Researcher: The target is an archaeal CBS domain-containing protein.

Target sequence: MSGMTLAREMMTAPVVTLEEDMTLREATVTMARRKVSGAPVMDREGRLVGVLSESDILEEAMRKVGHEVGCRSLSFLALPYERIVRNEEVCRRFSEVGDVKVGDIMNDEVIAINGDDEAEKALETMVRFEVNRLPVIDDDGRLIGIISRQDIMWSLCRTLQAGCEKPSVMWR

Starting nanobody, numbered sequentially: QVQLVESGGGLVRTGGSLRLSCAASGSVRGMGRVKWYRQAPGLQREWIATIRSRGRTSYASSVEGRFTGSRENEETVYLYLNNLEPEDTAVYYCEVYRSRTKESYWGQGTQVTVSS

Predicted complex (target, then binder):
């Protein structure tokens, strides 16, 4: 064993997940409450079928709300997610965005890595496929974690220089 | 290399039915999620249906209950148009979005004309 860090050793677990049949309203609440900017999406059988990000939600919201004059909702960036959800009467147009299904807008070209893969492969995968988060699966295809770009950077830091530490604050 | 072909449009009387198809060819490894849009003359393109890769469907309220999407296989989807009205007259398009390349692929469209 050469001391290479494995994906399972650097990943975040347990993983915040979404379901493809969730509405964007439900997904937004989940992501805001769990303080994540992206999450894997599972089907009814528990298989990984996609990834949803805040950018995906924002793009859908801008497409629907930005074209309407009558009810201008504040952007997701202007209000906390919890505040937006609590103001369900603010805008019926915003409610229409909220009824869109996760599976209709998620990135469904799933790029994942095995928990036994090394950190270098995780980095190469992120660069090659231009993804910021990488679901980690076991040999059965079950989701066991997620790796962010930060996780890889800290792993590489430890490999290159002794004394590297992850910040105690994780999700800014 | 990715080519999408819509077909099945035509002229039909009010209350009639049509089956549109969207087929992919070339190097595409299946279509994934397919969206249907339509554009009537002088109007903006309108989303009407999504057919996800595992066959689940969603519809715009303007067509729900009358239109039904289905996936035949990884390379072909159908959109069944029932109880057609003159307001459904439009060019119908299918779209495939490739997340990796951030590119949308569209077919040429198929004309649906509903006469009274």
């Amino acid at each position: 064993m050469s001391g290479m860090t494995l994906a399972r050793e650097m990943m975040t677990a347990p993983v915040v997940t979404l379901e493809e049949d969730m509405t964007l309203r439900e997904a937004t609440v989940t992501m805001a409450r769990r303080k994540v900017s992206g999450a894997p999406v599972m089907d009814r059988e528990g298989r990984l079928v996609g990834v949803l990000s805040e950018s995906d939600i924002l793009e859908e919201a801008m497409r629907k709300v930005g074209h309407e004059v009558g009810c201008r909702s504040l952007s997701f960036l202007a209000l906390p997610y919890e505040r937006i959800v609590r103001n369900e009467e603010v805008c019926r147009r915003f409610s229409e965005v909220g009824d869109v299904k996760v599976g209709d807008i998620m990135n469904d070209e799933v790029i994942a890595i095995n928990g036994d893969d090394e950190a270098e492969k995780a980095l190469e995968t992120m660069v090659r496929f231009e993804v910021n988060r990488l679901p980690v699966i076991d040999d059965d295809g079950r989701l066991i974690g997620i790796i962010s770009r930060q996780d890889i950077m800290w792993s590489l830091c430890r490999t290159l220089q002794a004394g590297c530490e992850k910040p105690s604050v994780m999700w800014r | 290399q990715v080519q999408l072909v819509e077909s099945g449009g035509g002229l039909v009387r009010t209350g009639g039915s049509l089956r549109l198809s969207c087929a992919a060819s070339g190097s595409v490894r299946g279509m994934g999620r397919v969206k249907w849009y339509r554009q009537a003359p002088g109007l903006q393109r309108e989303w009407i249906a999504t057919i996800r890769s595992r066959g689940r469907t969603s519809y715009a309220s303007s067509v729900e209950g009358r239109f039904t999407g289905s996936r035949e296989n990884e390379e072909t989807v159908y959109l069944y148009l029932n109880n057609l009205e003159p307001e459904d007259t439009a060019v119908y398009y299918c779209e495939v979005y490739r997340s990796r390349t951030k590119e949308s692929y569209w077919g040429q469209g198929t004309q649906v004309t509903v006469s009274s």

Modeller: Every structure and effect here is predicted, with no binding measurements behind it.

Researcher: The first candidate makes T50V and S58Y in the binder's CDR2. Thr50 rests against target Asp104, and Ser58 hydrogen-bonds to it.

Modeller: It is inferior to the start by the score, with no reliable pose. Both small hydroxyl side chains beside the aspartate are replaced, and either change could be responsible.

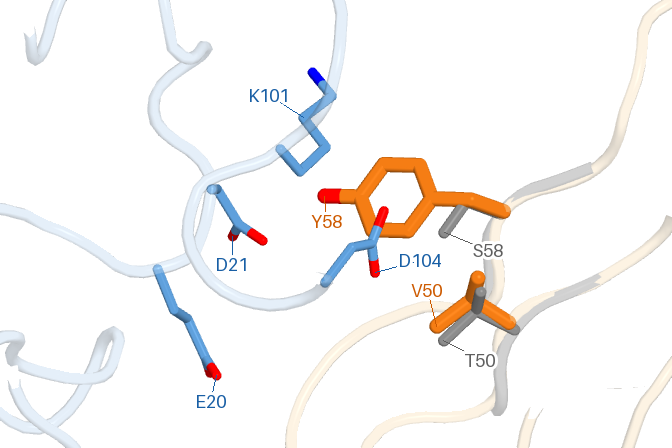
T50V and S58Y overlaid on the earlier pose near target Asp104, with old side chains gray, new ones orange and target residues blue. Only one of the repeated predictions is pictured each time, with dashes for its possible hydrogen bonds; only those that persist from model to model count as bonds in the text.

Researcher: What about S99V with R100L in CDR3? Ser99 lies against target Asn107 and Glu109, while Arg100 touches Phe129 and hydrogen-bonds to Glu109 through its own backbone.

Modeller: By the score this is also inferior, and its placement is uncertain. Two hydrophobic side chains may suit this largely polar patch poorly.

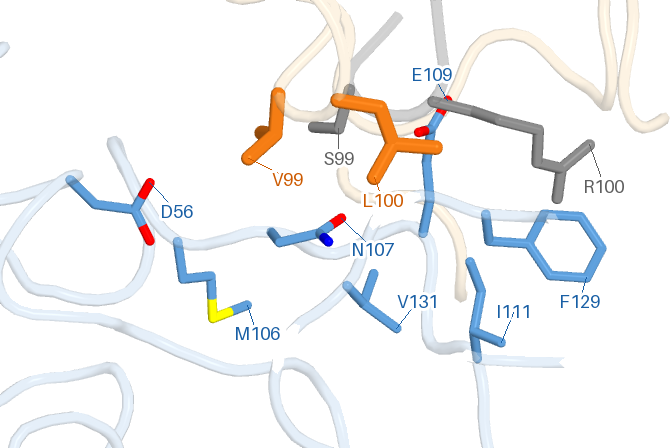
S99V and R100L near target Asn107, Glu109 and Phe129.

Researcher: And S53R in CDR2, where the serine has no lasting contact with the target?

Modeller: That candidate is far superior by the score and becomes the best design so far. Arg53 lies against target Asp108, forms a salt bridge with it and hydrogen-bonds to its backbone. A long, positive side chain apparently reaches an acidic site that serine cannot.

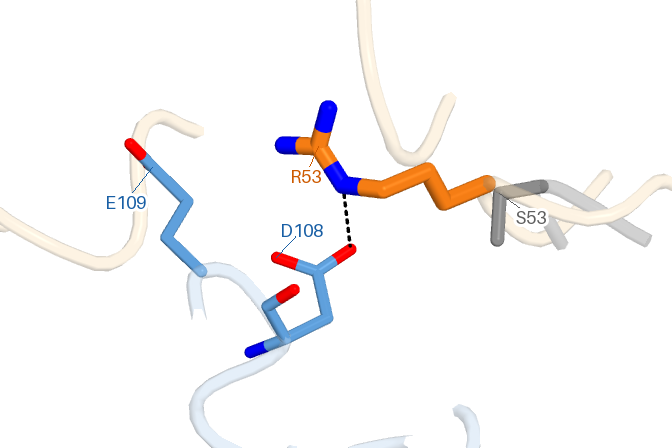
S53R with target Asp108 and Glu109.

Researcher: Suppose R53H then replaces that arginine on target Asp108.

Modeller: The score makes it far inferior, and no dependable pose emerges. Histidine is shorter and mostly neutral, so it probably supplies neither the reach nor the charge. Arg53 stays.

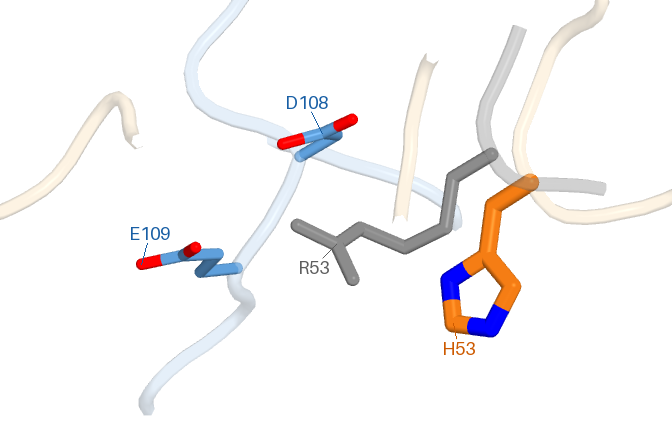
R53H with target Asp108 and Glu109.

Researcher: Next are T57V in CDR2 and Y97R in CDR3. Neither original residue touches the target consistently.

Modeller: The pair is superior by the score, and both mutations are carried forward. Val57 remains out of contact, while Arg97 forms a salt bridge with target Glu59, though close to the like-charged Arg63. That bridge may help, but the two effects cannot be separated.

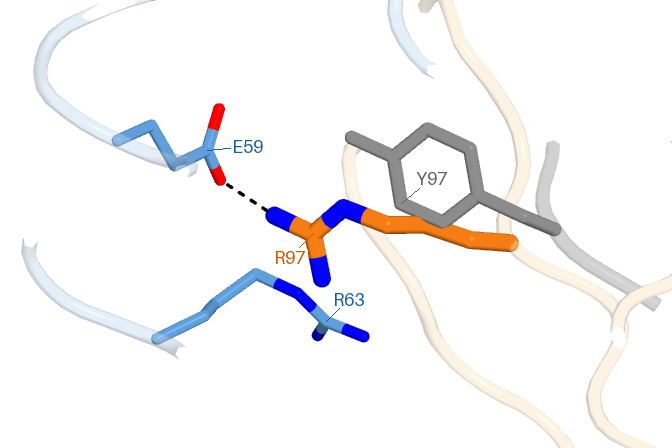
Y97R with target Glu59 and Arg63.

Researcher: What if R97Y undoes that arginine, alongside R56K in CDR2? Arg56 leans on target Asp21 in a salt bridge, near the target's Arg44.

Modeller: This comes out inferior by the score. Lys56 keeps the bridge to Asp21, but Tyr97 makes no stable contact. Binder Lys35 and Arg52 also lose hydrogen bonds to the backbone of target Asp104 and Glu20, respectively. The cost may therefore be spread across the interface.

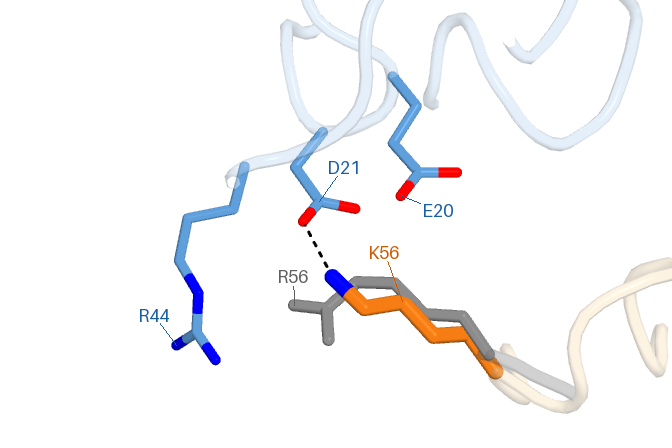
R56K with target Glu20, Asp21 and Arg44.

Researcher: How does V28I fare? This CDR1 valine has no regular target contact.

Modeller: It is about level with the best design so far and is not kept. Ile28 makes no lasting contact either. Binder Arg97 loses its bridge to target Glu59, which suggests that bridge is dispensable.

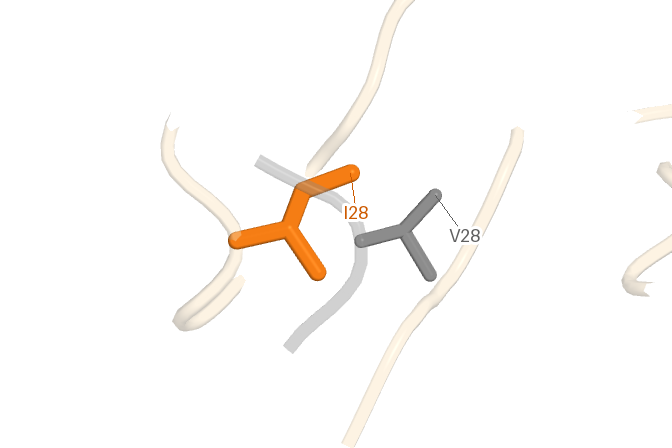
V28I with the old binder overlaid on the new pose and no target residue close enough to draw.

Researcher: Consider R54G with R56S in CDR2. Arg54 sits near target Arg47, and Arg56 pairs with target Asp21 beside Arg44.

Modeller: The score is essentially unchanged, so neither is adopted here. Gly54 has no steady contact, and Ser56 hydrogen-bonds to target Glu20. Relief from like charges may offset the losses, which include binder Arg52's hydrogen bond to Glu20 and the bridges from binder Glu95 and Arg97 to target Arg63 and Glu59.

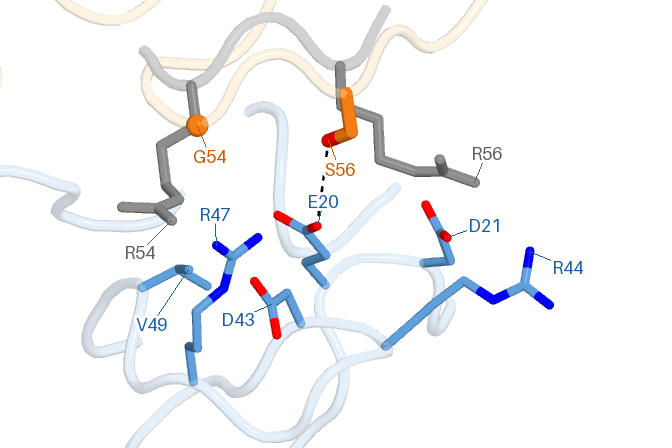
R54G and R56S near target Glu20, Asp21, Arg44 and Arg47.

Researcher: Now R52I with S99R. In CDR2, Arg52 forms salt bridges with target Glu20, Asp21 and Asp104 and touches Gly103. Ser99 by now hydrogen-bonds to target Asp108 and Glu109.

Modeller: By the score the candidate is far inferior, and it finds no convincing pose. Isoleucine cannot balance that acidic cluster, and arginine may be too large for the serine's place. Either could explain it.

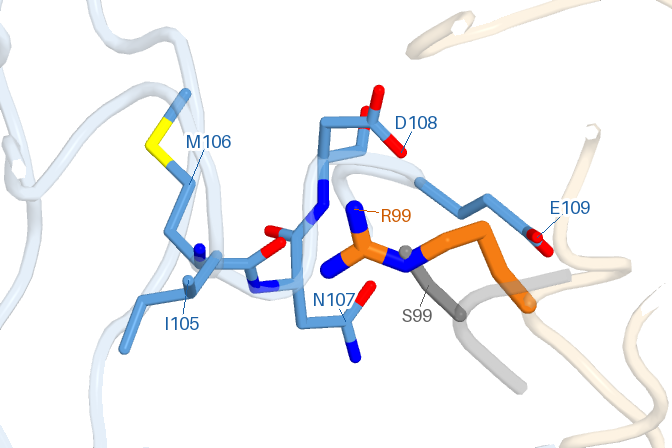
S99R overlaid on the earlier pose near target Asn107, Asp108 and Glu109.

Researcher: What about R33Y with S99Y, again replacing the serine beside target Asp108? In CDR1, Arg33 hydrogen-bonds to the backbone of target Asp104 and Met106, touches Ile105 and forms a salt bridge with Asp108.

Modeller: It is far inferior by the score. Tyr33 lies along target Gly103 to Met106 and makes backbone hydrogen bonds, but offers Asp108 no charge. Tyr99 hydrogen-bonds to target Asp56 instead of Asp108. Binder Lys35, Arg52 and Arg53 lose their earlier backbone bonds to the target, and new contacts elsewhere apparently fail to compensate.

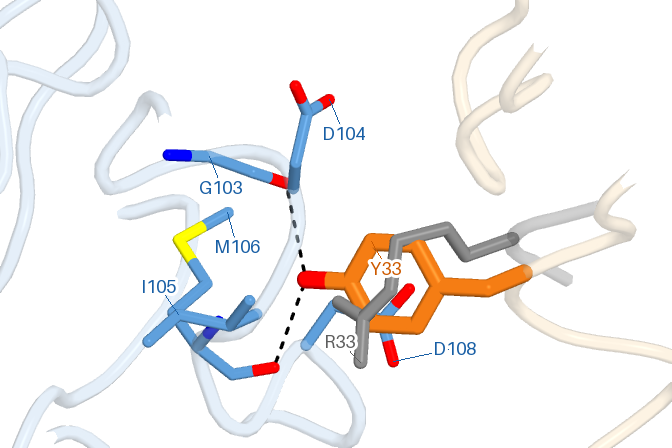
R33Y with target Gly103, Asp104, Ile105, Met106 and Asp108.

Researcher: And R33Q with R56W, replacing the arginines paired with target Asp108 and Asp21?

Modeller: Far inferior again by the score, this time without a trustworthy pose. Glutamine can donate hydrogen bonds but has no charge, and tryptophan brings bulk to a polar site. Their shares of the damage are unknown.

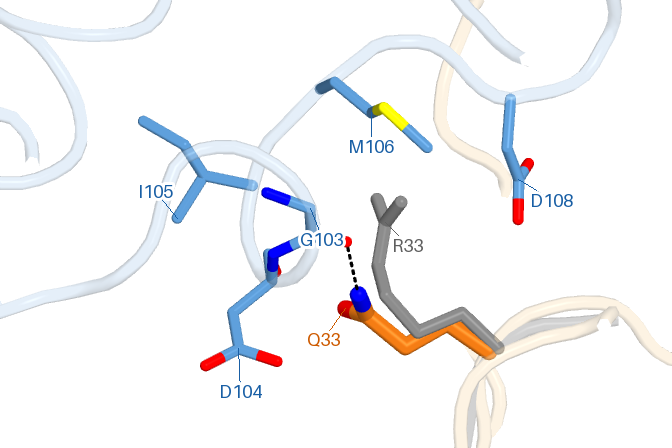
R33Q near target Asp104, Met106 and Asp108.

Researcher: Take S99E alone, where the serine nestles against target Asn107, Asp108 and Glu109.

Modeller: The score rates it far inferior, and the pose is unresolved. Glutamate would put negative charge beside two acids. Since candidates with valine, arginine or tyrosine here also fall behind, albeit with other mutations, small size may matter too.

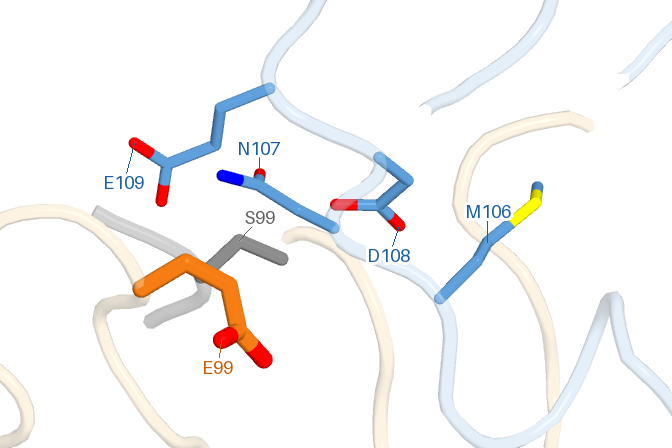
S99E with target Met106, Asn107, Asp108 and Glu109.

Researcher: What happens with R52F and S58N? Arg52 serves the target's acidic cluster, and Ser58 hydrogen-bonds to Asp104 within it.

Modeller: This pair is far inferior by the score and cannot be placed with confidence. Like isoleucine, phenylalanine removes the charge at 52, a plausible cause, though Asn58 may contribute.

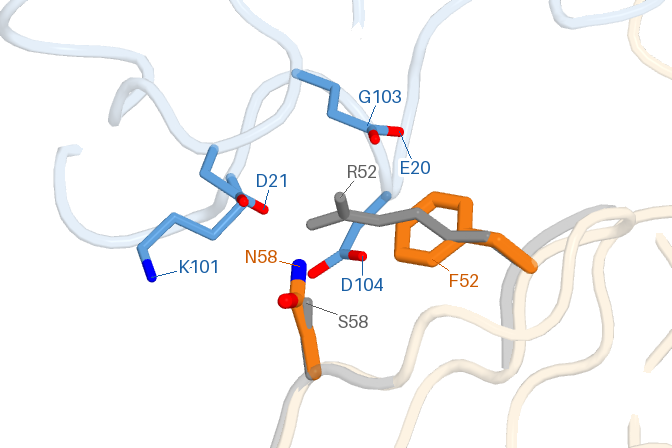
R52F and S58N overlaid on the earlier pose near target Glu20, Asp21 and Asp104.

Researcher: Suppose V28I is combined with R56S. Val28 is out of contact, and Arg56 bridges to target Asp21 near Arg44.

Modeller: The combination is superior by the score and becomes the best design so far. Ile28 stays out of contact, while Ser56 hydrogen-bonds to target Glu20. Binder Arg33 adds a bond to target Gly103's backbone, Lys35 settles against Asp104, and Arg53 gains a bridge to Glu109, although Arg97 loses Glu59. Removing repulsion from Arg44 may help, but each mutation appeared earlier in a level candidate, so the gain may need both.

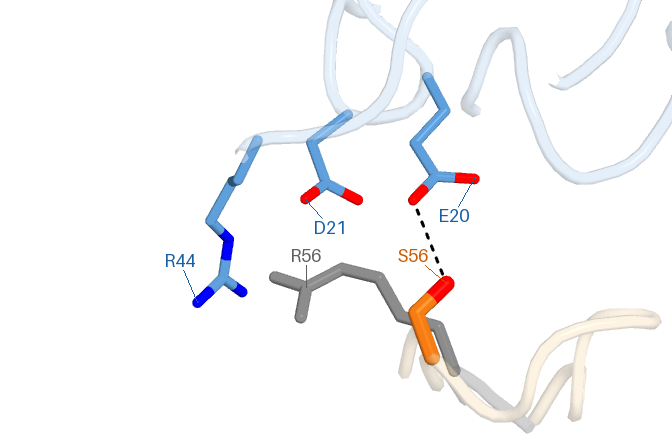
R56S with target Glu20, Asp21 and Arg44.

Researcher: Then R33W with R53Q? Both arginines form salt bridges with target Asp108 and hydrogen-bond to the target's backbone.

Modeller: By the score that is far inferior, with no credible pose. Asp108 loses both positive partners at once, a likely reason, though tryptophan's bulk could also interfere.

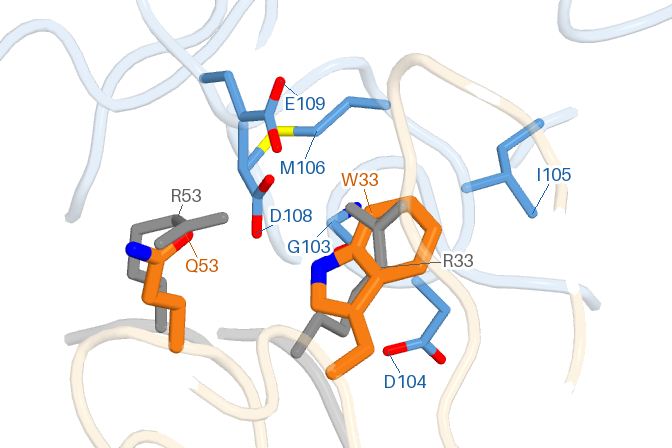
R33W and R53Q near target Asp104, Asp108 and Glu109.

Researcher: And T50V by itself, with the threonine resting on target Asp104?

Modeller: It proves far inferior by the score. Val50 still touches Asp104, but binder Lys35 loses its packing and backbone hydrogen bond there, and Arg33 loses its bond to target Gly103. Valine has nearly threonine's shape, so the hydroxyl probably supports this polar arrangement.

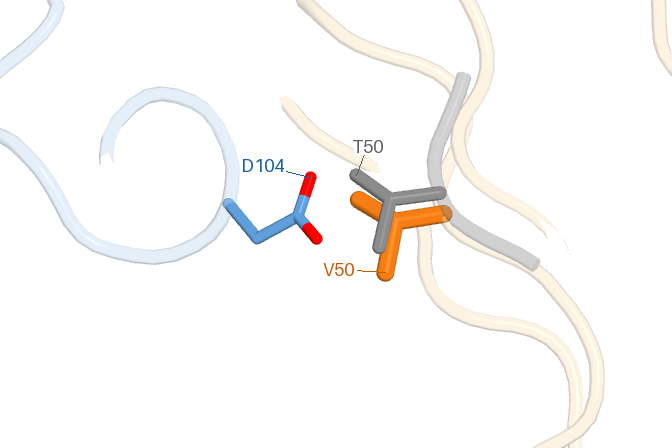
T50V with target Asp104.

Researcher: Which design is best overall?

Modeller: The one carrying V28I, S53R, R56S, T57V and Y97R. It is far superior to the start by the score, and its interface is predicted with confidence.

Final sequence: QVQLVESGGGLVRTGGSLRLSCAASGSIRGMGRVKWYRQAPGLQREWIATIRRRGSVSYASSVEGRFTGSRENEETVYLYLNNLEPEDTAVYYCEVRRSRTKESYWGQGTQVTVSS

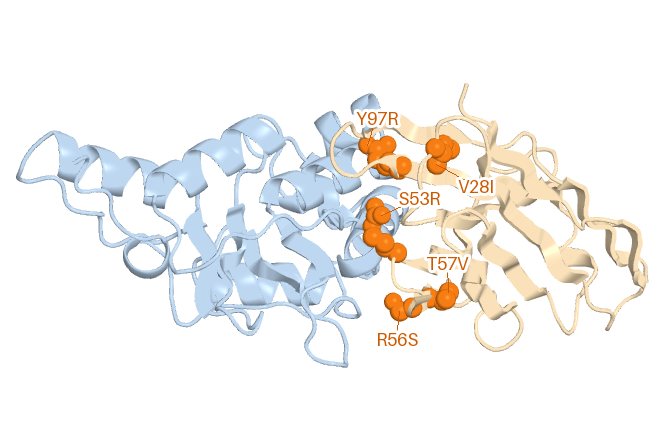
The final complex, with the target pale blue, the binder pale orange and side chains that differ from the start as orange spheres.

Researcher: So what does this target want from a binder?

Modeller: The predictions favor long, positive side chains against its acidic loops. Binder Arg33 and Arg53 share target Asp108 and bond to exposed backbone, while Arg52 spans target Glu20, Asp21 and Asp104. The evidence is clearest at 53, since 33 and 52 change only in pairs.

They also favor small hydroxyl residues in between: binder Thr50 and Ser58 at target Asp104, Ser99 at Asp108 and Glu109, and, less certainly, Ser56 at Glu20. Binder Lys35 holds the backbone of Asp104, and Arg100 lies against target Phe129.

Positive charge looks optional near the target's own arginines, at binder positions 54 and 56. What the predictions argue against is neutralizing the central arginines, removing the hydroxyl at 50, or putting an acid, and probably anything bulky, at 99.